# Tuning a minibinder against a MepB family protein

The target, a MepB family protein from Flavobacterium sp.: MTFQELEKTSSLVFEKLDLKIRNLIIEKESQEYCAAQFELNNSKIIFRKSKITPTKIGQFVTLWKRIDEKPIQPFSSTDDFDFVIINCETPIHFGQFVFPKTILKEKEYLQSQSKKGKLGFRVYPSWNKTENKQAQQTQNWQLNYFIETPISILKAQSLYSKNL

The starting design, an 84-residue minibinder: MSIAEELAENGADEETVLSFLRKFLKEGKFEEIINILMEFDHLYPEFIKLLAKEGGVKEARDFLDQFEDDDDEEVKKFLESLQQ

Predicted complex (target, then binder):
């Protein structure tokens, strides 16, 4: 599942950008979200694939860590990563959000001294028609970080260079 | 196959699903709770209500604050009503 997802992502995105996966770690938890961490050239990545849920628009993804045997917790603004990549797929669509750490911190998804952070959240790819005002507001900022395949090389290059 | 997937494939009713949610909450198995809630995404408000009644409003609010979903406003209003 995770290896197959990463092979697909490499073919559709990474290879087109001359990015190579190195130091791949398949996470023990959140495997149904294809949870992995790796490097793309010099950038450190937290990788997930979101899931469609039965009754709600959008796709859900977990984004937590576990240190040793301690309780799960959100990723921290001080953790050593550059991007969170979240793949999104339907039978006829494939795309991904490329979130730099900075936007996740700004939107309060990361744990800090003042914010608890998030263990999971919903994303809204470009093919979703959101109707709820809260969902529309979320989709509006998220789409700045979204690429659908076949990718726009210029947009994809811009996203992957933002937090170097 | 996860418990969440088995419940969904067998068409488990709300009472049965909430029973498993309650069990996993007592066991501290948060990944299983999330997996069930994503297979039964209409039950998220009911789960927060359950958590508030059994664990208290603070625990329910702490759980709610750790997730971003499109029905958060409904659930926040419920929790506020318990404190007012």
């Amino acid at each position: 599942m995770t290896f197959q997802e990463l092979e697909k992502t490499s073919s559709l995105v990474f290879e087109k950008l001359d990015l190579k996966i190195r130091n791949l770690i398949i996470e023990k938890e959140s495997q149904e979200y294809c949870a992995a961490q790796f490097e793309l050239n010099n950038s450190k990545i937290i990788f997930r694939k979101s899931k469609i849920t039965p009754t709600k628009i959008g796709q859900f993804v977990t984004l937590w860590k576990r240190i040793d045997e301690k309780p799960i917790q959100p990723f921290s603004s001080t953790d050593d990563f550059d991007f969170v990549i979240i793949n999104c797929e339907t039978p006829i669509h494939f795309g991904q959000f490329v979130f730099p750490k900075t936007i996740l911190k700004e939107k309060e998804y990361l744990q800090s001294q003042s914010k608890k952070g998030k263990l999971g959240f919903r994303v809204y790819p470009s093919w979703n028609k959101t109707e709820n005002k809260q969902a529309q507001q979320t989709q509006n900022w998220q789409l700045n970080y979204f690429i659908e395949t076949p990718i726009s090389i210029l947009k994809a290059q811009s996203l992957y260079s933002k937090n170097l | 196959m996860s418990i969440a997937e088995e419940l969904a494939e067998n068409g488990a009713d709300e009472e049965t699903v909430l029973s498993f949610l309650r069990k996993f909450l007592k066991e501290g198995k948060f990944e299983e709770i999330i997996n069930i809630l994503m297979e039964f995404d209409h039950l998220y408000p009911e789960f927060i209500k359950l958590l508030a009644k059994e664990g208290g409003v603070k625990e329910a609010r702490d759980f709610l604050d750790q997730f971003e979903d499109d029905d958060d406003e409904e659930v926040k209003k419920f929790l506020e009503s318990l404190q007012q």

The site combines a target strand surface around F60 and G120 with lysine-rich loops carrying K51, K56, K116 and K118. The binder meets it with helices 3, 4 and 5 and an acidic loop after helix 5.

All structures and outcomes here come from computer predictions, and none is measured. Each mutant is compared with its parent, the best design so far. Replacements are always in the binder.

## 1. Position 68

What does E to P at position 68 do? Predicted binding is stronger. In the binder's loop, E68 forms a salt bridge with target K118, packs against Y109 and F121, and makes backbone hydrogen bonds to G120 and R122. P68 simply rests on K118, so contacts do not explain the gain. Proline's ring may hold the loop in a useful shape. This mutant becomes the parent.

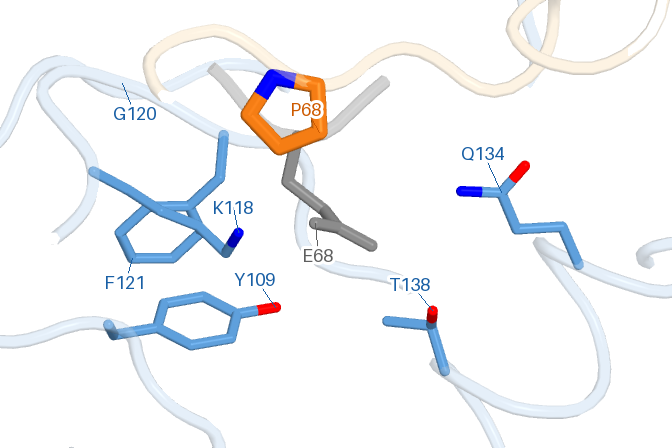
E to P at position 68 near target K118, G120 and F121, with the old side chain gray, the new one orange and target residues blue. Dashes in these pictures mark polar contacts in a single prediction; only those that persist from model to model count as bonds in the text.

## 2. Positions 41 and 66

What follows from D to N at position 41 and Q to E at position 66? Predicted affinity decreases. D41, on helix 4, hydrogen-bonds to target T53 and T55 and nestles against the loop from T53 to K56. N41 bonds to T55, K56 and R122 but loses most of that packing. E66, on helix 5, keeps the glutamine's contacts, making position 41 the likelier cause. The parent stays.

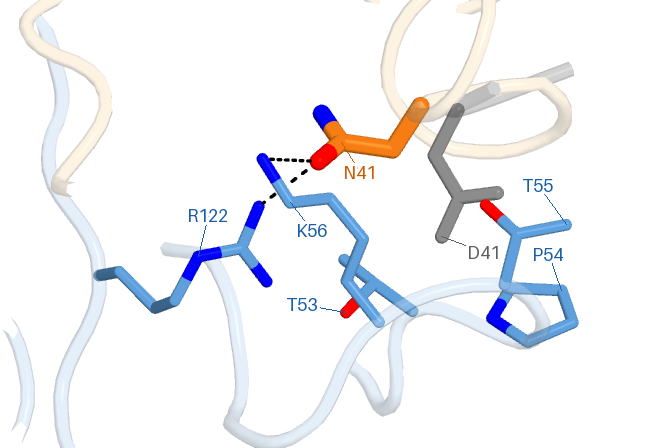
D to N at position 41, beside target T53, T55, K56 and R122.

## 3. Positions 67 and 72

How do F to S at position 67 and D to F at position 72 fare? The mutant ranks far worse and is dropped. The loop residue F67 lies against target W64, L119 and G120, whereas little serine offers only a backbone hydrogen bond to K118, and the binder shifts. Position 72 has no lasting contact either way, so losing the aromatic ring at 67 probably matters most.

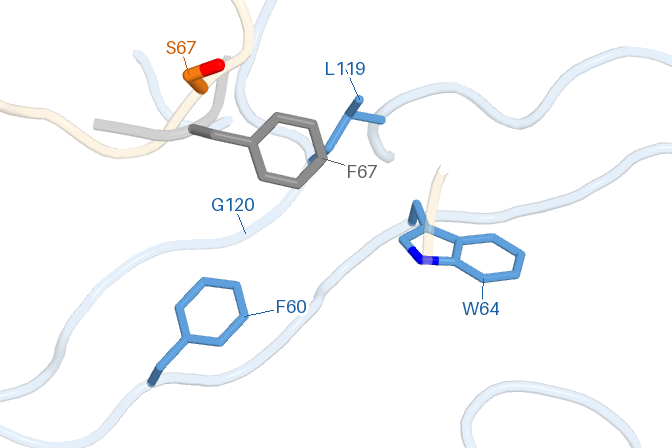
F to S at position 67, with target F60, W64, L119 and G120.

## 4. Positions 66 and 70

What about Q to Y at position 66 with D to A at position 70? Predicted binding is essentially unchanged, and the parent stays. Y66 keeps the backbone bonds to target L119 and G120 and extends its packing to P74 and K116. In the loop, A70 gives up the aspartate's contact with target A135. A gain and a loss may cancel, or both may be negligible.

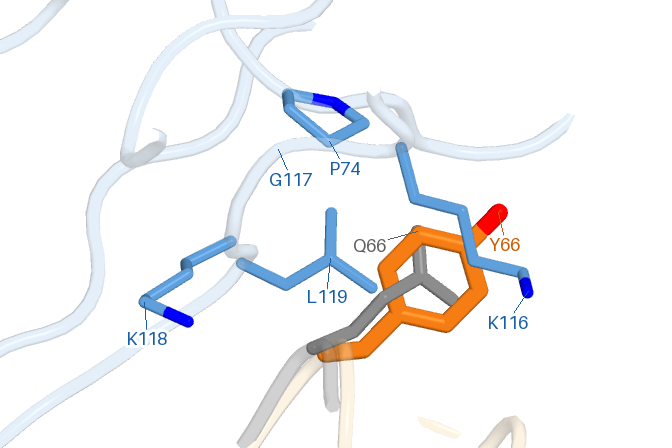
Q to Y at position 66, among target P74, K116 and L119.

## 5. Positions 66 and 68

What happens with Q to L at position 66 and P to M at position 68? The mutant scores below the parent and is discarded. L66 still packs on target L119 but loses the backbone bond to G120. Flexible M68 only grazes target K118, where proline sits firmly. Either replacement could be responsible.

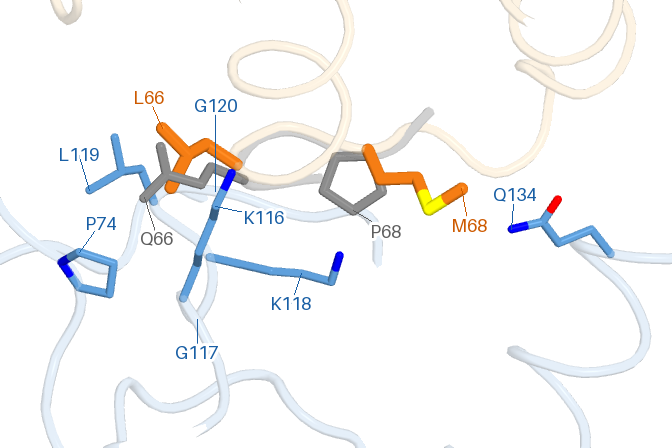
Q to L at position 66 and P to M at position 68, along target K118, L119 and G120.

## 6. Position 68

What does P to A at position 68 do alone? Predicted binding is weaker, so proline stays. Alanine just brushes target K118 and its neighbors. A small nonpolar side chain appears insufficient, consistent with a role for proline's ring and restricted backbone.

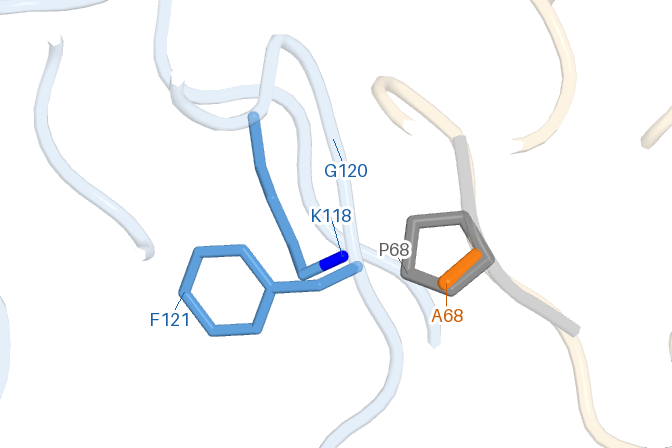
P to A at position 68, near target K118, G120 and F121.

## 7. Positions 67 and 68

How does the design respond to F to R at position 67 and P to K at position 68? Predicted affinity decreases sharply, and neither is kept. R67 touches target F60 but abandons W64, L119 and G120, bringing positive charge near K56 and R122. K68 restores the backbone bonds to target G120 and R122 seen with glutamate. Repulsion and lost aromatic packing plausibly outweigh them.

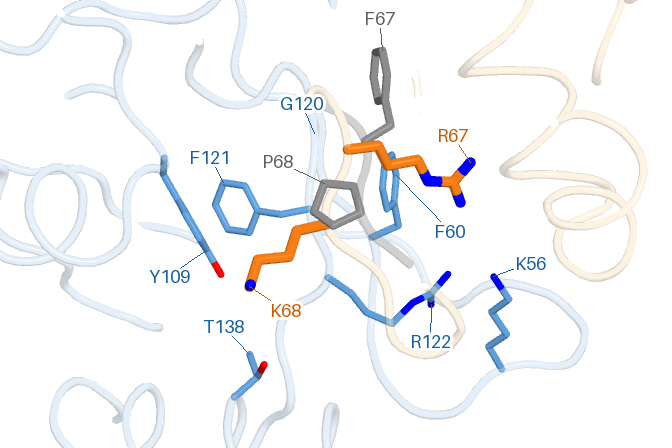
F to R at position 67 and P to K at position 68, with target K56, F60, G120 and R122.

## 8. Positions 41 and 65

What comes of D to N at position 41 with D to K at position 65? The mutant is predicted to bind far more weakly and is set aside. N41 retains only packing on target K56, losing the aspartate's hydrogen bonds. K65, on helix 5, keeps its backbone bond to target K118. Both replacements remove negative charge near target lysines, a likely shared cost.

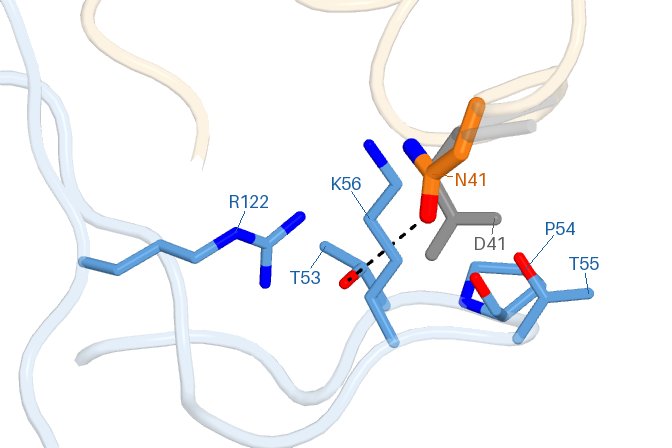
D to N at position 41, by the target loop from T53 to K56.

## 9. Positions 30 and 45

What is the effect of F to Y at position 30 and P to S at position 45? The mutant ranks better and becomes the parent. On helix 3, Y30 makes a glancing contact with target I72 that phenylalanine lacks, while position 45 has no stable contact before or after. The interface explains little here. Removing proline may steady helix 4, but neither replacement is tested alone.

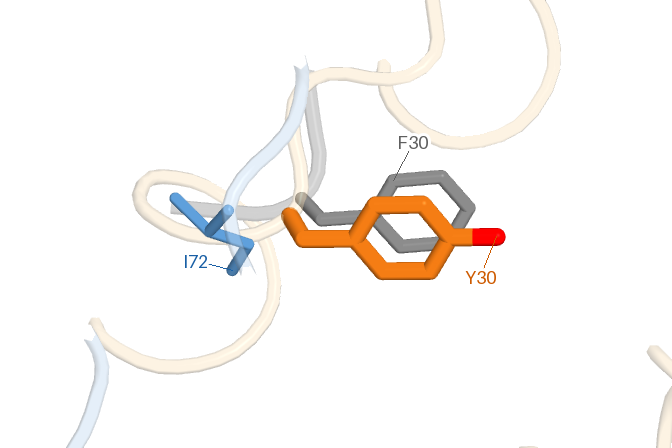
F to Y at position 30, near target I72.

## 10. Positions 38 and 70

How do M to E at position 38 and D to A at position 70 perform? Predicted binding is weaker, so the parent stays. On helix 3, E38 retains methionine's packing on target T53 and F60 and adds a salt bridge to K51, but approaches negatively charged E32. A70 loses the aspartate's hydrogen bond to target T138. Both may contribute.

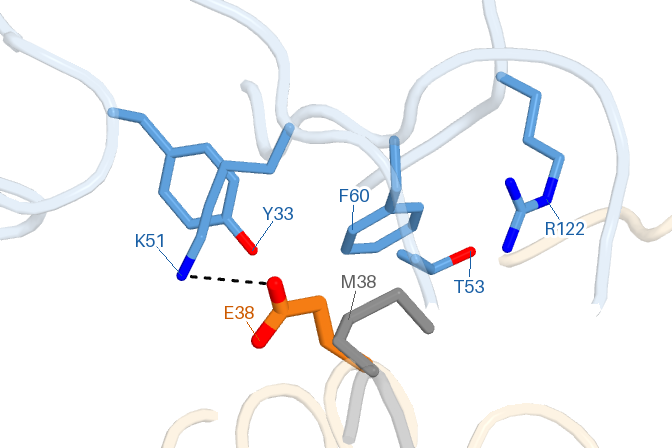
M to E at position 38, with target K51, T53 and F60.

## 11. Positions 44 and 66

What do Y to W at position 44 and Q to Y at position 66 bring? Predicted affinity increases, and both are carried forward. On helix 4, W44 packs against target K56, which tyrosine scarcely reaches. Y66 again adds packing on target P74 and K116. Binder D65 also gains a salt bridge to K116, and binder F67 reaches target F60. Broad rings suit the hydrocarbon stems of lysines, which may explain the pair's advantage.

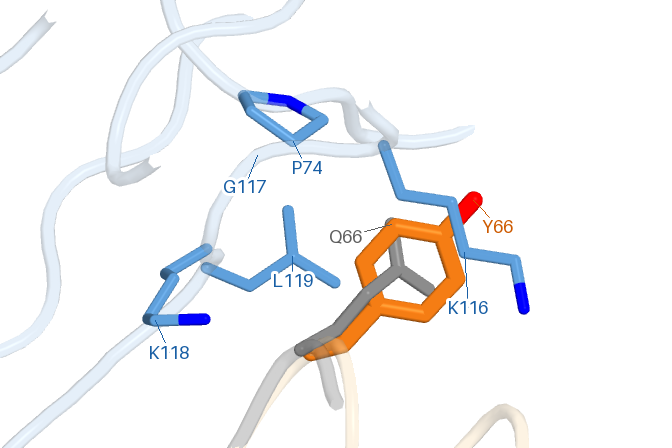
Q to Y at position 66, beside target P74, K116 and L119.

## 12. Positions 38 and 42

What results from M to E at position 38 and H to D at position 42? The mutant scores below its parent and is dropped. E38 bonds to target Y33 and K51, but sits near E32 and loses methionine's contact with T53. Binder F67 slips off target F60. Position 42, on helix 4, only skims target T55 with either side chain.

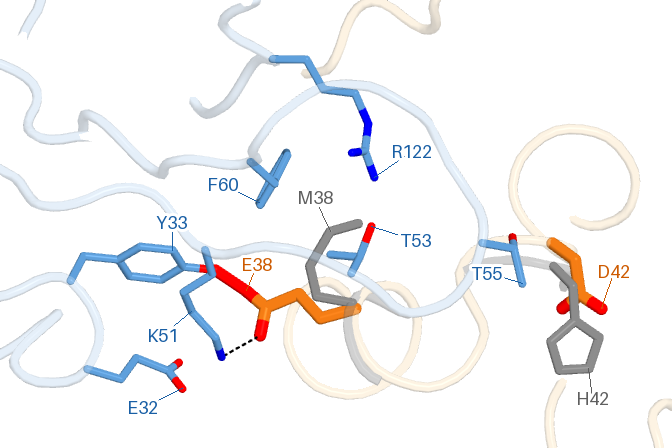
M to E at position 38 and H to D at position 42, with target E32, Y33, K51 and T55.

## 13. Positions 38 and 48

And M to E at position 38 with I to V at position 48? Predicted affinity decreases, leaving the parent in place. Neither residue at 48, on helix 4, contacts the target consistently. E38 again pairs with target K51 near E32, while binder F67 loses both F60 and W64 on the target.

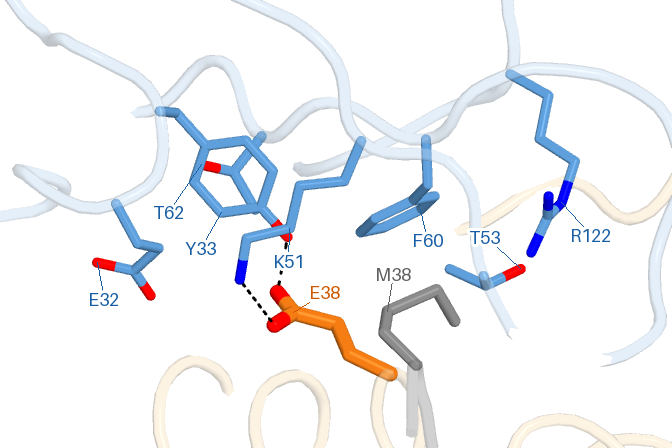
M to E at position 38, among target E32, Y33, K51 and F60.

## 14. Positions 9 and 38

How about E to A at position 9 with M to E at position 38? This mutant ranks worse and is not kept. Position 9, on helix 1, makes no regular target contact. E38 bonds to target Y33 and K51 as before, and binder W44 reaches target F60 as binder F67 leaves it.

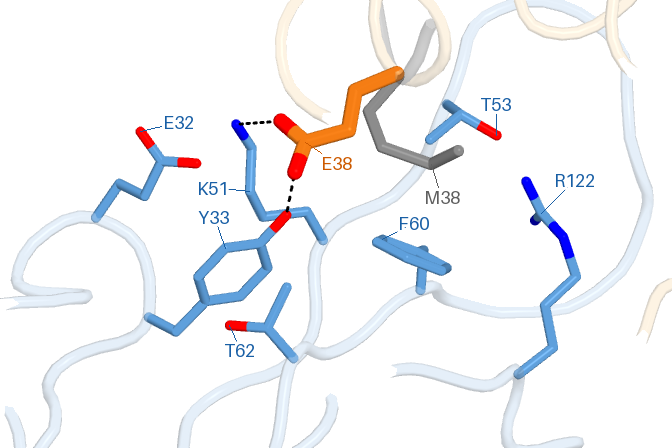
M to E at position 38, near target Y33, K51 and F60.

## 15. Position 38

What does M to E at position 38 do by itself? The mutant is predicted to bind more weakly, so methionine stays. This replacement alone carries a cost, despite its hydrogen bond to target Y33 and salt bridge to K51. Placing a carboxylate against target F60 and near E32 probably costs more than those bonds repay. Binder F67 also loses its packing on target F60 and W64.

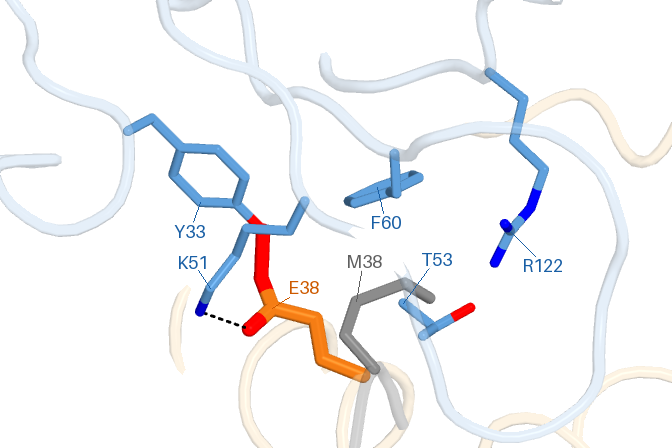
M to E at position 38, with target Y33, K51, T53 and F60.

## 16. Positions 20 and 26

What changes with F to Y at position 20 and K to V at position 26? The mutant scores level with the parent, which is retained. Both positions lie on helix 2, without persistent target contacts before or after, which fits the neutral result.

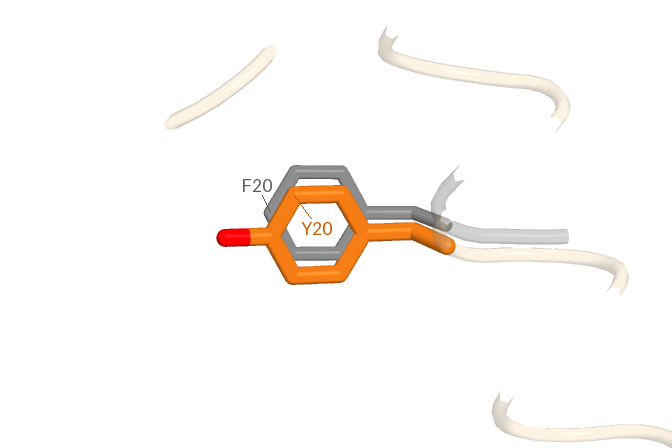
F to Y at position 20, with no target residue close enough to draw.

## 17. Positions 28 and 38

Where do G to E at position 28 and M to E at position 38 lead? Predicted binding is weaker, and the parent stands. The loop residue E28 adds only a faint touch on target P71. E38 keeps its packing on target T53 and F60, so the recurring penalty seems to reflect its charge more than lost contact with T53.

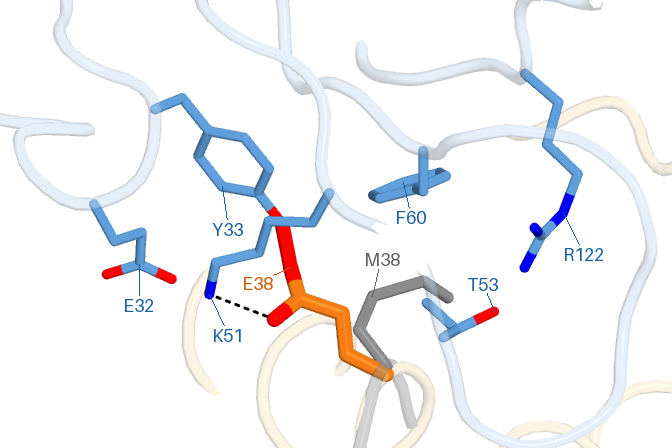
M to E at position 38, beside target E32, K51, T53 and F60.

## What this target wants

The best design is mutant 11: MSIAEELAENGADEETVLSFLRKFLKEGKYEEIINILMEFDHLWSEFIKLLAKEGGVKEARDFLDYFPDDDDEEVKKFLESLQQ

It carries Y30, W44, S45, Y66 and P68, ranks far better than the start, and has a confidently predicted interface.

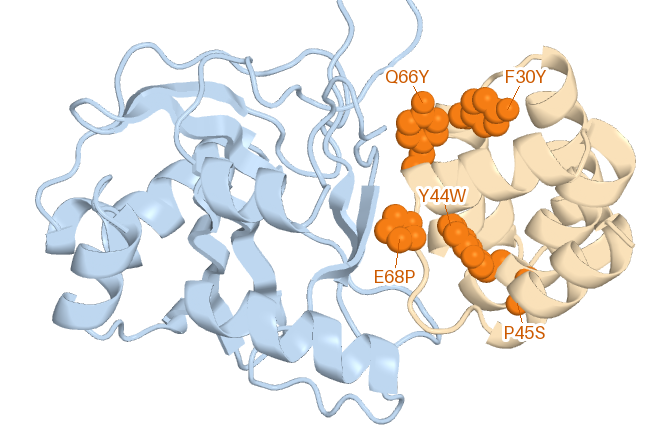
The final complex, with the target pale blue, the binder pale orange and side chains that differ from the start as orange spheres.

The predictions favor a nonpolar center, with binder M38 and F67 against target F60 and F67 also covering W64 and L119. They favor aspartate at binder position 41 for the target loop from T53 to K56, and proline at 68 against target K118. Large aromatics at 44 and 66, resting on target K56 and K116, help as a pair, as do Y30 and S45.

Around that center, the favored design keeps binder D62, D65 and D69 paired with target lysines, and D70 bonded to target Y124 and T138. The predictions argue against glutamate at 38 and against replacing proline at 68. Less directly, since these come from paired replacements, they discourage asparagine at 41, a small polar residue at 67, and positive charge at 65 or 67.